# Shaping a nanobody against a Fructilactobacillus DNA packaging protein

The nanobody covers a mixed surface of helices and loops on its target, a DNA packaging protein from Fructilactobacillus. The helices present tyrosines and leucines alongside polar and charged side chains, while the loops offer exposed backbone.

Target sequence: MLLLNTDEDLNSLKDTLRILTDEDDSILRNYLNTAEVSLQTAVGKDFNGFYSNDDVKTLYRTACYALAGTLYTYRVSVTDSAQYPVNSTYDSIVGALRGMYLQAESEAENG

Starting binder sequence: QVQLVETGGGLVQAGGSLRLSCATSGFLSDFFLMGWYRQAPGKERELVASILFDGHTKYADSVKGRFTISRDNAKNTISLEMNSLKPDDTAVYYCNIIRFESLSRQNWGQGTQVTVSS

Predicted starting complex, target first:
């Protein structure tokens, strides 16, 4: 399920990327949607409103923006590096979300 | 951990063709970025061609028009078709992928040697 499918989320992503035009709105929307699907695949399917919890949603949004931004930046850049610069903040957030997800699963099984 | 195995390298005369293949142990749908890099003796490893998860491709200027990157999701393989080969294309060619799970980890194969004689 897409949780960031609003104009406000698109505009927030554009702000973080310093994009001032609308030319790439459809690409950016597509990448944000892909980021949500991919992140939920890496962390887990939504259950009991896991992604709607305020602390979880804050991390989730940040990770989705980072992933979508990384996708967009790579697509539009002229690549002249032997190695792709990676986003370690994204990886840290994925790790945190996975830990929170496992804890929520454990509590649901015991509850 | 994703296993990457390159094949198809070898010795070829200038003007010839080779097709490199990279078999992966993972599903290509899990890959953010897939690509081929090369490294000639005494030089830095450089991007040759890449394909983003959505099919968007990039090529180094030196190979544009001669090389084609492709993927086969059903076979979990990434390929590089190399035509009109030049001695300057001589290098070890590496398959590389980045997974959606971790943007800080590049996954590399062991490489395959391509040698183009004049």
């Amino acid at each position: 399920m897409l949780l960031l499918n609003t104009d406000e989320d698109l505009n927030s992503l554009k702000d973080t990327l310093r994009i001032l035009t609308d030319e790439d709105d459809s690409i950016l929307r597509n990448y944000l949607n892909t980021a949500e699907v991919s992140l939920q695949t890496a962390v887990g399917k939504d259950f009991n409103g896991f992604y709607s919890n305020d602390d979880v949603k804050t991390l989730y949004r940040t990770a989705c923006y980072a992933l979508a931004g990384t996708l967009y930046t790579y697509r539009v850049s002229v690549t002249d590096s032997a190695q792709y610069p990676v986003n370690s903040t994204y990886d840290s957030i994925v790790g945190a979300l996975r830990g929170m997800y496992l804890q929520a699963e454990s509590e649901a099984e015991n509850g | 951990q994703v296993q990457l195995v390159e094949t198809g390298g070898g010795l070829v005369q200038a003007g010839g063709s080779l097709r490199l293949s990279c078999a992966t142990s993972g599903f290509l749908s899990d890959f953010f970025l897939m690509g081929w890099y090369r490294q000639a003796p005494g030089k830095e490893r450089e991007l040759v061609a890449s394909i983003l998860f959505d099919g968007h491709t990039k090529y180094a200027d030196s190979v544009k028009g001669r090389f084609t990157i492709s993927r086969d999701n059903a076979k979990n393989t990434i390929s590089l078709e190399m035509n009109s080969l030049k001695p300057d294309d001589t290098a070890v060619y590496y398959c590389n992928i980045i997974r959606f799970e971790s943007l800080s980890r590049q996954n590399w194969g062991q490489g395959t040697q391509v040698t183009v004689s004049s």

Numbering runs sequentially along each chain, with no antibody scheme. All structures and binding outcomes here are computed predictions, not measurements. Each candidate is made from the running best, which is initially the starting design.

## 1. K58F

The binder's Lys58, in CDR2, lies against target Tyr74 and hydrogen-bonds to Ser77 and to the backbone of both residues. K58F puts an aromatic ring there, and predicted binding falls far below the running best.

The model finds no reliable pose. A likely cause is that phenylalanine cannot donate lysine's hydrogen bonds.

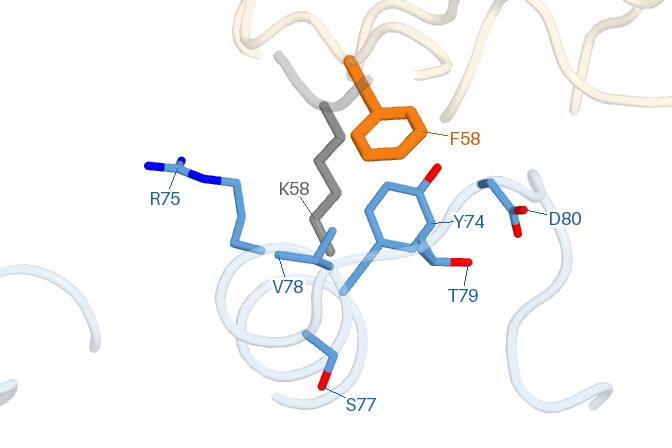
K58F, with the old side chain in gray, the new one in orange, and target residues including Tyr74 and Ser77 in blue. Each close-up shows one of several predicted models, with close polar atoms joined by dashes; the description keeps to bonds found in a majority of the models.

## 2. D54M

The binder's Asp54, in CDR2, forms a salt bridge with target Arg75 and both touches and hydrogen-bonds to target Tyr31. The thing to know about D54M is that it weakens the predicted interaction.

Met54 still rests on Tyr31, but both polar links disappear, which probably explains the loss.

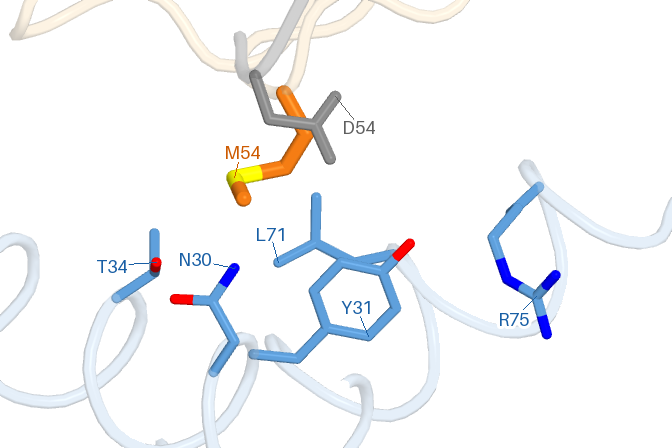
D54M beside target Tyr31, Leu71 and Arg75.

## 3. D54T

D54T replaces the same aspartate, the partner of target Tyr31 and Arg75, with a small neutral residue. For this variant, we'd expect binding to be much weaker than the running best's.

Thr54 holds no lasting contact, and binder His56 loses target Arg75. Neither replacement supplies a negative charge, but methionine at least reaches Tyr31, which may be why it costs less.

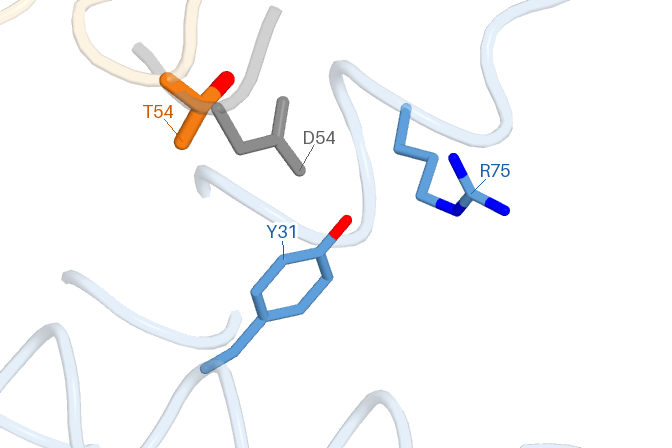
D54T with target Tyr31 and Arg75.

## 4. S102N

In CDR3, the binder's Ser102 hydrogen-bonds to target Asp91. The S102N variant's predicted affinity sinks below the running best.

Asn102 only grazes Asp91. Asparagine can donate hydrogen bonds too, so the trouble is probably its longer reach and different geometry.

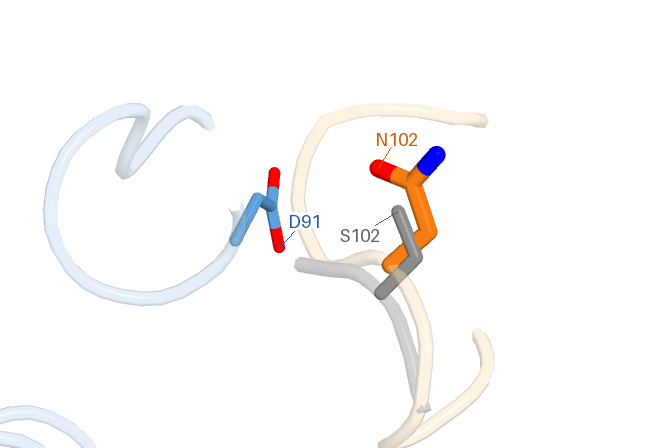
S102N next to target Asp91.

## 5. S104T

The binder's Ser104, also in CDR3, hydrogen-bonds to target Asp91 through both backbone and side chain. With S104T on the binder, predicted binding is about flat against the running best.

Thr104 keeps both bonds and packs against target Val86, Ser88 and Asp91. The retained hydroxyl seems to matter more than the added methyl. The edit is not carried forward.

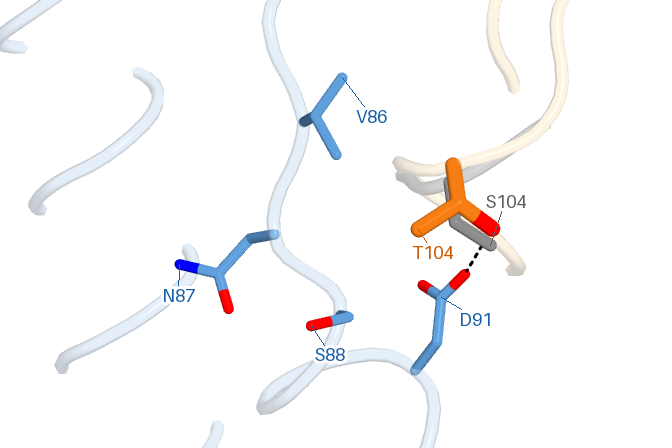
S104T among target Val86, Asn87, Ser88 and Asp91.

## 6. K58R+S102G

This candidate changes binder Lys58, bonded to target Tyr74 and Ser77, and binder Ser102, bonded to target Asp91. K58R+S102G greatly weakens the modelled interaction.

No trustworthy pose emerges. Arginine keeps the charge but may not fit lysine's site, while glycine removes a hydroxyl and can loosen the loop. Either could be responsible.

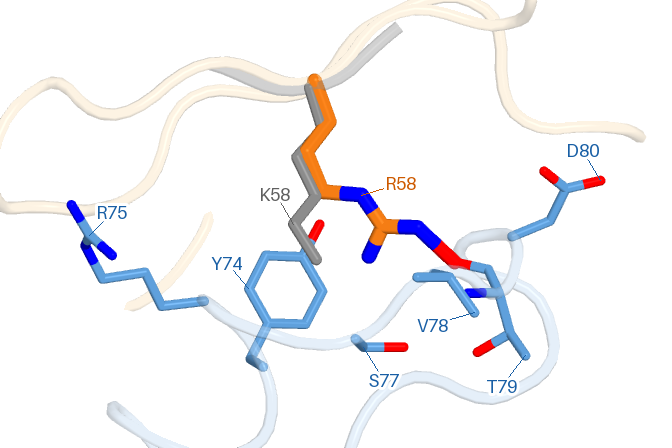
K58R near target Tyr74, Ser77 and Thr79.

## 7. F32R+L52F

The binder's Phe32, in CDR1, covers target Leu67, Thr70 and Leu71, while its Leu52, in CDR2, only brushes target Tyr31, Leu71, Tyr74 and Arg75. For F32R+L52F, we'd expect weaker binding than the running best's.

Phe52 settles against Leu71, Tyr74 and Arg75, but Arg32 retains only Leu71, and binder Ser104 loses its backbone bond to target Asp91. A charge on a largely hydrophobic patch is a plausible culprit, though the edits are not separated.

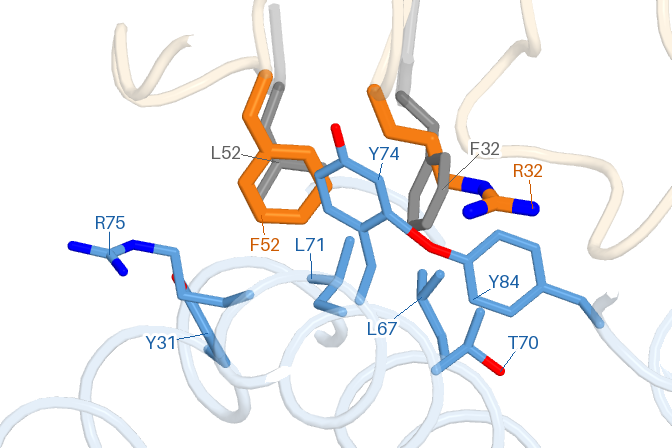
F32R+L52F with target Leu67, Leu71, Tyr74 and Arg75.

## 8. F100Y+S102N

The binder's Phe100, in CDR3, touches target Thr34, Ser38 and Leu67, and its backbone bonds to target Tyr90. Binder Ser102 bonds to target Asp91. The F100Y+S102N variant's computed affinity drops below the running best.

Tyr100 keeps those contacts except Thr34, and Asn102 again scarcely reaches Asp91. S102N is unfavorable alone, so it could account for this result.

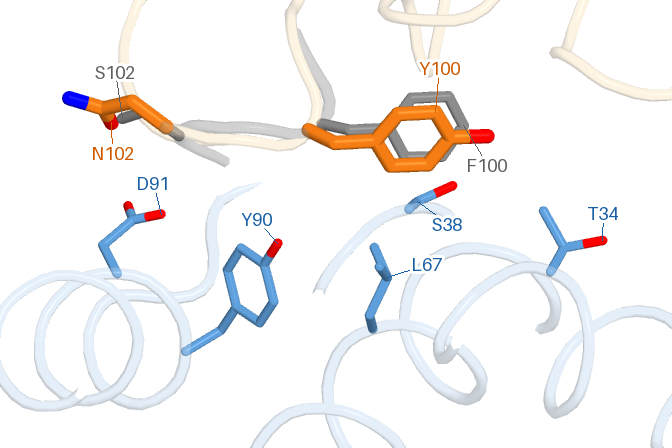
F100Y+S102N beside target Ser38, Leu67, Tyr90 and Asp91.

## 9. S50P+S104D

The binder's Ser50, in CDR2, hydrogen-bonds to target Tyr74, as its Ser104 does to target Asp91. With S50P+S104D, predicted binding is down against the running best.

Pro50 loses the bond to Tyr74. Asp104 keeps its backbone bond but sits close to the like-charged Asp91, and binder Asp61 now approaches target Asp80. Lost hydroxyls and charge repulsion may both contribute.

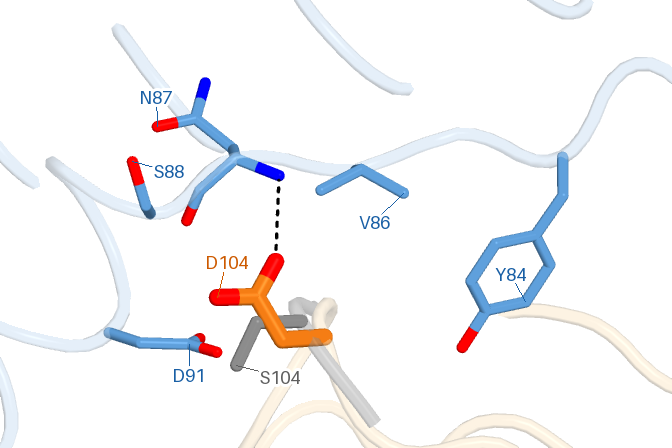
S104D near target Val86, Ser88 and Asp91.

## 10. K58L+S102K

Binder Lys58, which holds target Tyr74 and Ser77, becomes leucine, and binder Ser102, which holds target Asp91, becomes lysine. The thing to know about K58L+S102K is that it sharply weakens the predicted interaction.

The pose is again uncertain. All three candidates lacking Lys58 share this result, which points to the lysine, although S102K may add its own cost.

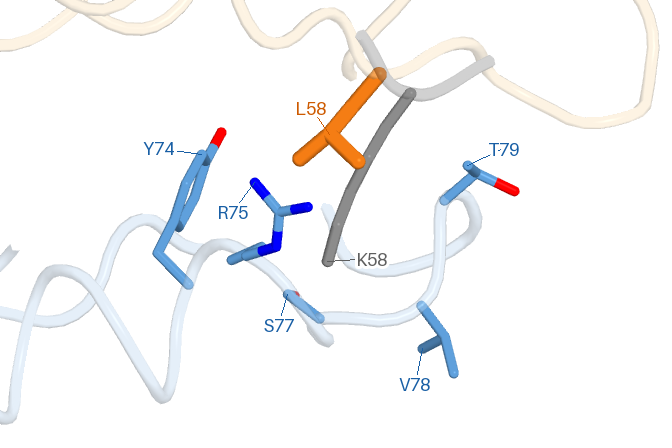
K58L with target Tyr74, Ser77 and Thr79.

## 11. L33I+H56F

The binder's Leu33, in CDR1, rests on target Tyr74, and its His56, in CDR2, on target Arg75. For L33I+H56F, we'd expect stronger binding than the running best's.

Ile33 touches target Leu71 and Pro85 as well as Tyr74, and Phe56 stays on Arg75. Binder Ser50 and Leu52 gain packing nearby, while some CDR3 contacts shift or lapse. A closer fit around Tyr74 and Arg75 is the likely benefit, though neither edit can be credited alone. This candidate becomes the running best.

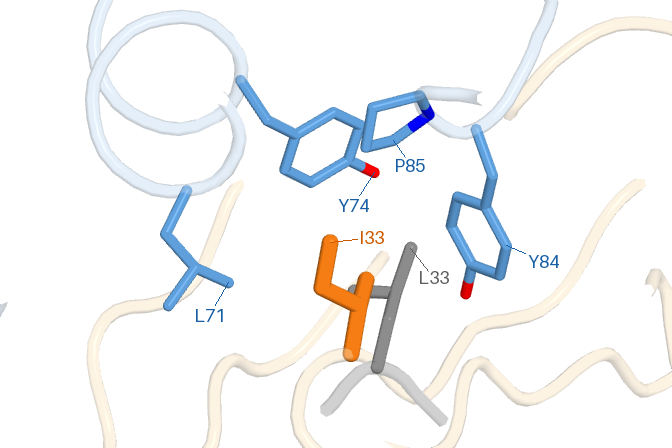
L33I among target Leu71, Tyr74, Tyr84 and Pro85.

## 12. G35N+F56R

The binder's Gly35, in CDR1, has no stable target contact, and its Phe56 lies on target Arg75. The G35N+F56R variant's predicted affinity sinks far below the running best.

Asn35 hydrogen-bonds to target Tyr74 and Arg56 to target Tyr31. However, position 56 leaves Arg75, binder Phe32 loses target Leu67 and Leu71, and binder Ile33 also loses Leu71. The new bonds apparently cannot repay the lost packing, and the two arginines may repel.

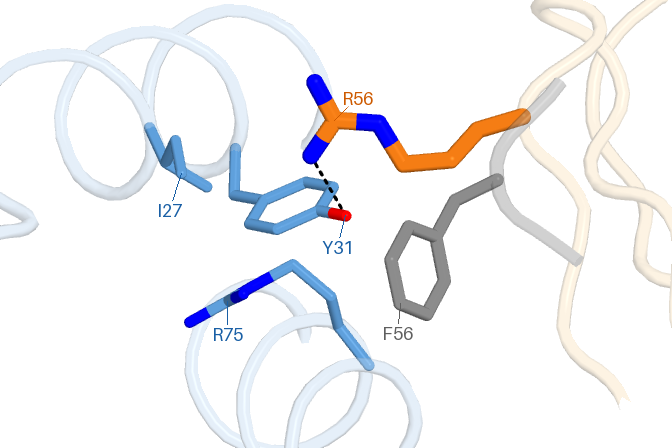
F56R near target Ile27, Tyr31 and Arg75.

## 13. G35Y+L103F

Binder Gly35 makes no lasting contact. Binder Leu103, in CDR3, touches target Leu67, Thr70, Asn87 and Tyr90, with backbone bonds to Asn87 and Asp91. With G35Y+L103F, modelled binding is down against the running best.

Tyr35 reaches target Tyr84, and Phe103 adds target Leu71, Pro85 and Val86 but gives up Tyr90 and the Asn87 bond. Binder Ser102 and Ser104 each lose a bond to Asp91. The extra bulk may push CDR3 out of its hydrogen-bonding position.

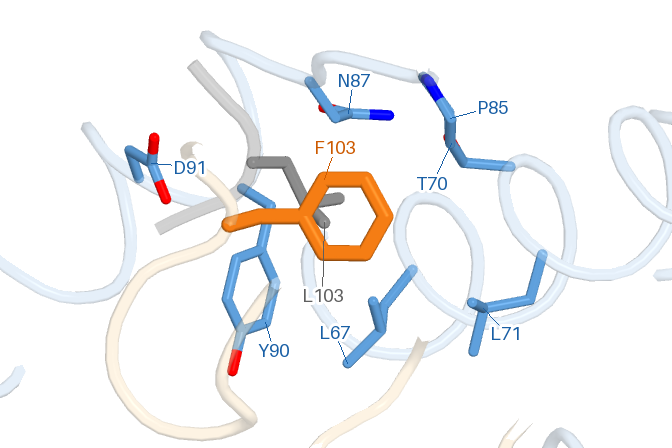
L103F beside target Leu67, Asn87, Tyr90 and Asp91.

## 14. F32M

In the running best, binder Phe32 touches target Ser38, Leu67 and Leu71. The thing to know about F32M is that it strengthens the predicted interaction.

Met32 keeps both leucines. Binder Leu52, Phe100 and Glu101 pick up target Leu71, Thr34 and Arg98, respectively, though Phe100 leaves target Thr41. Unlike arginine, methionine is hydrophobic, and its flexibility may let its neighbors settle. The edit is carried forward.

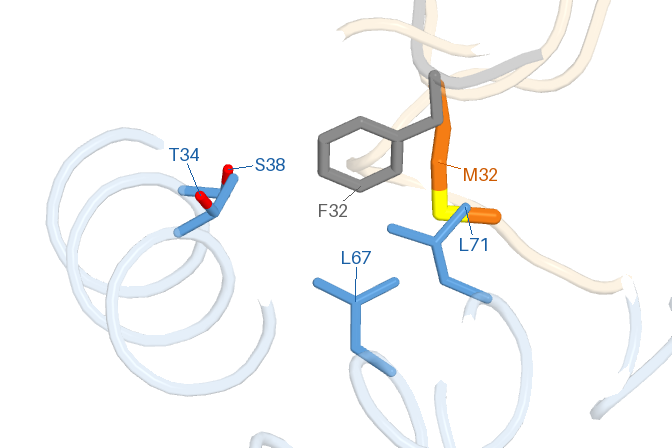
F32M with target Thr34, Ser38, Leu67 and Leu71.

## 15. F53W+F100Y

The binder's Phe53, in CDR2, lies against target Tyr31, Thr34 and Leu71. Its Phe100 touches target Thr34 and Ser38, with a backbone bond to Tyr90. For F53W+F100Y, we'd expect binding roughly on par with the running best's.

Trp53 keeps the same partners, and Tyr100 trades Thr34 for target Thr41 and Ala42. Binder Glu101 loses its salt bridge to target Arg98. Gains and losses may cancel, and neither edit is kept.

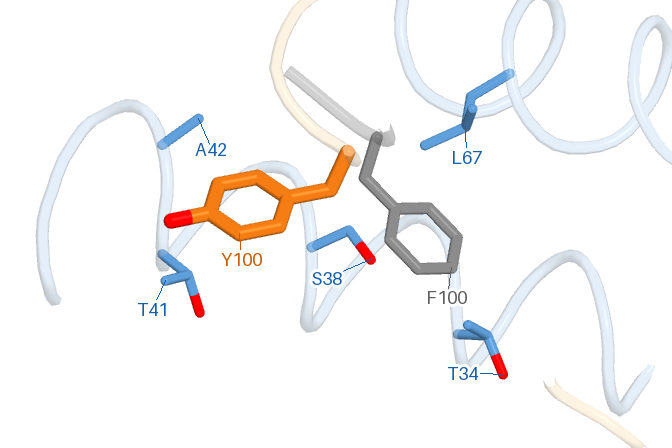
F100Y near target Ser38, Thr41 and Ala42.

## 16. F53V+R105G

Binder Phe53 covers target Tyr31, Thr34 and Leu71, while binder Arg105, in CDR3, only skims target Asp91. The F53V+R105G variant's predicted affinity rises above the running best.

Val53 touches only Leu71, and Gly105 has no steady partner. These sparser contacts do not explain the gain. Less crowding or a more relaxed CDR3 is possible, but neither edit is tested alone. Both are carried forward.

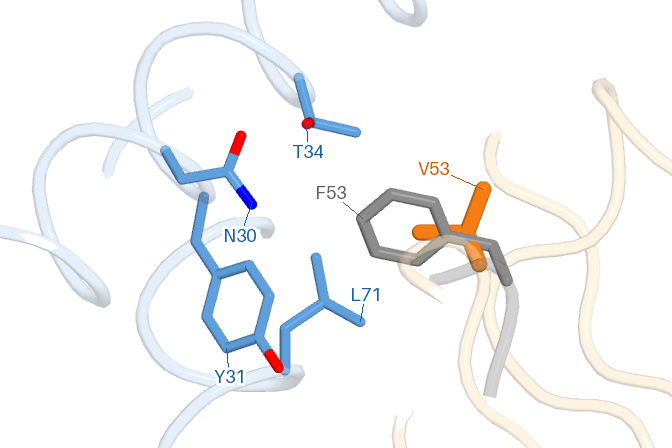
F53V beside target Tyr31, Thr34 and Leu71.

## The final design

Candidate 16 is the overall best. It carries F32M+L33I+F53V+H56F+R105G and is predicted to bind far better than the starting design, with a confidently modelled interface.

Final binder sequence: QVQLVETGGGLVQAGGSLRLSCATSGFLSDFMIMGWYRQAPGKERELVASILVDGFTKYADSVKGRFTISRDNAKNTISLEMNSLKPDDTAVYYCNIIRFESLSGQNWGQGTQVTVSS

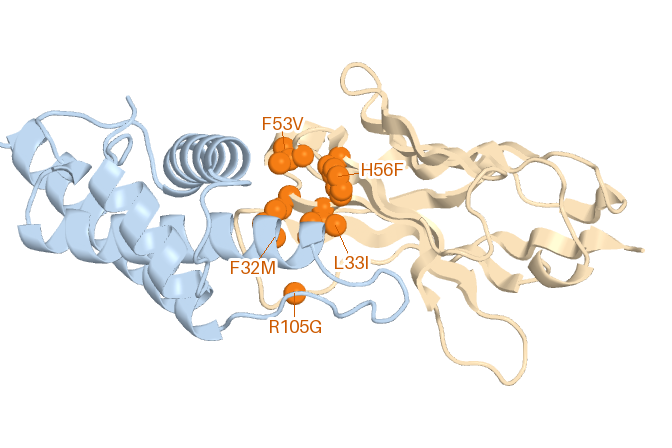
The whole final complex, with the target in pale blue, the binder in pale orange, and side chains that differ from the start as orange spheres.

## What this target wants

The predictions favor keeping the binder's polar anchors. In CDR2, these are Lys58, bonded to target Tyr74 and Ser77, and Asp54, paired with target Tyr31 and Arg75. In CDR3, small hydroxyl side chains suit target Asp91: serine at binder position 102, and serine or threonine at 104.

Between the anchors, the predictions favor hydrophobic side chains of the right shape. Binder Met32, Ile33, Leu52 and Phe56 cover the helix bearing target Leu71, Tyr74 and Arg75, while binder Phe100 and Leu103 seat CDR3. Smaller residues at binder positions 53 and 105 are favored as a pair.

The clearest things to avoid are replacing binder Lys58 and neutralizing Asp54. Paired edits also argue, less firmly, against arginine at binder positions 32 or 56, an acid beside target Asp91, proline in place of binder Ser50, and aromatic bulk at binder positions 35 and 103. Extra contacts alone do not improve predicted binding, especially when they displace existing hydrogen bonds or packing.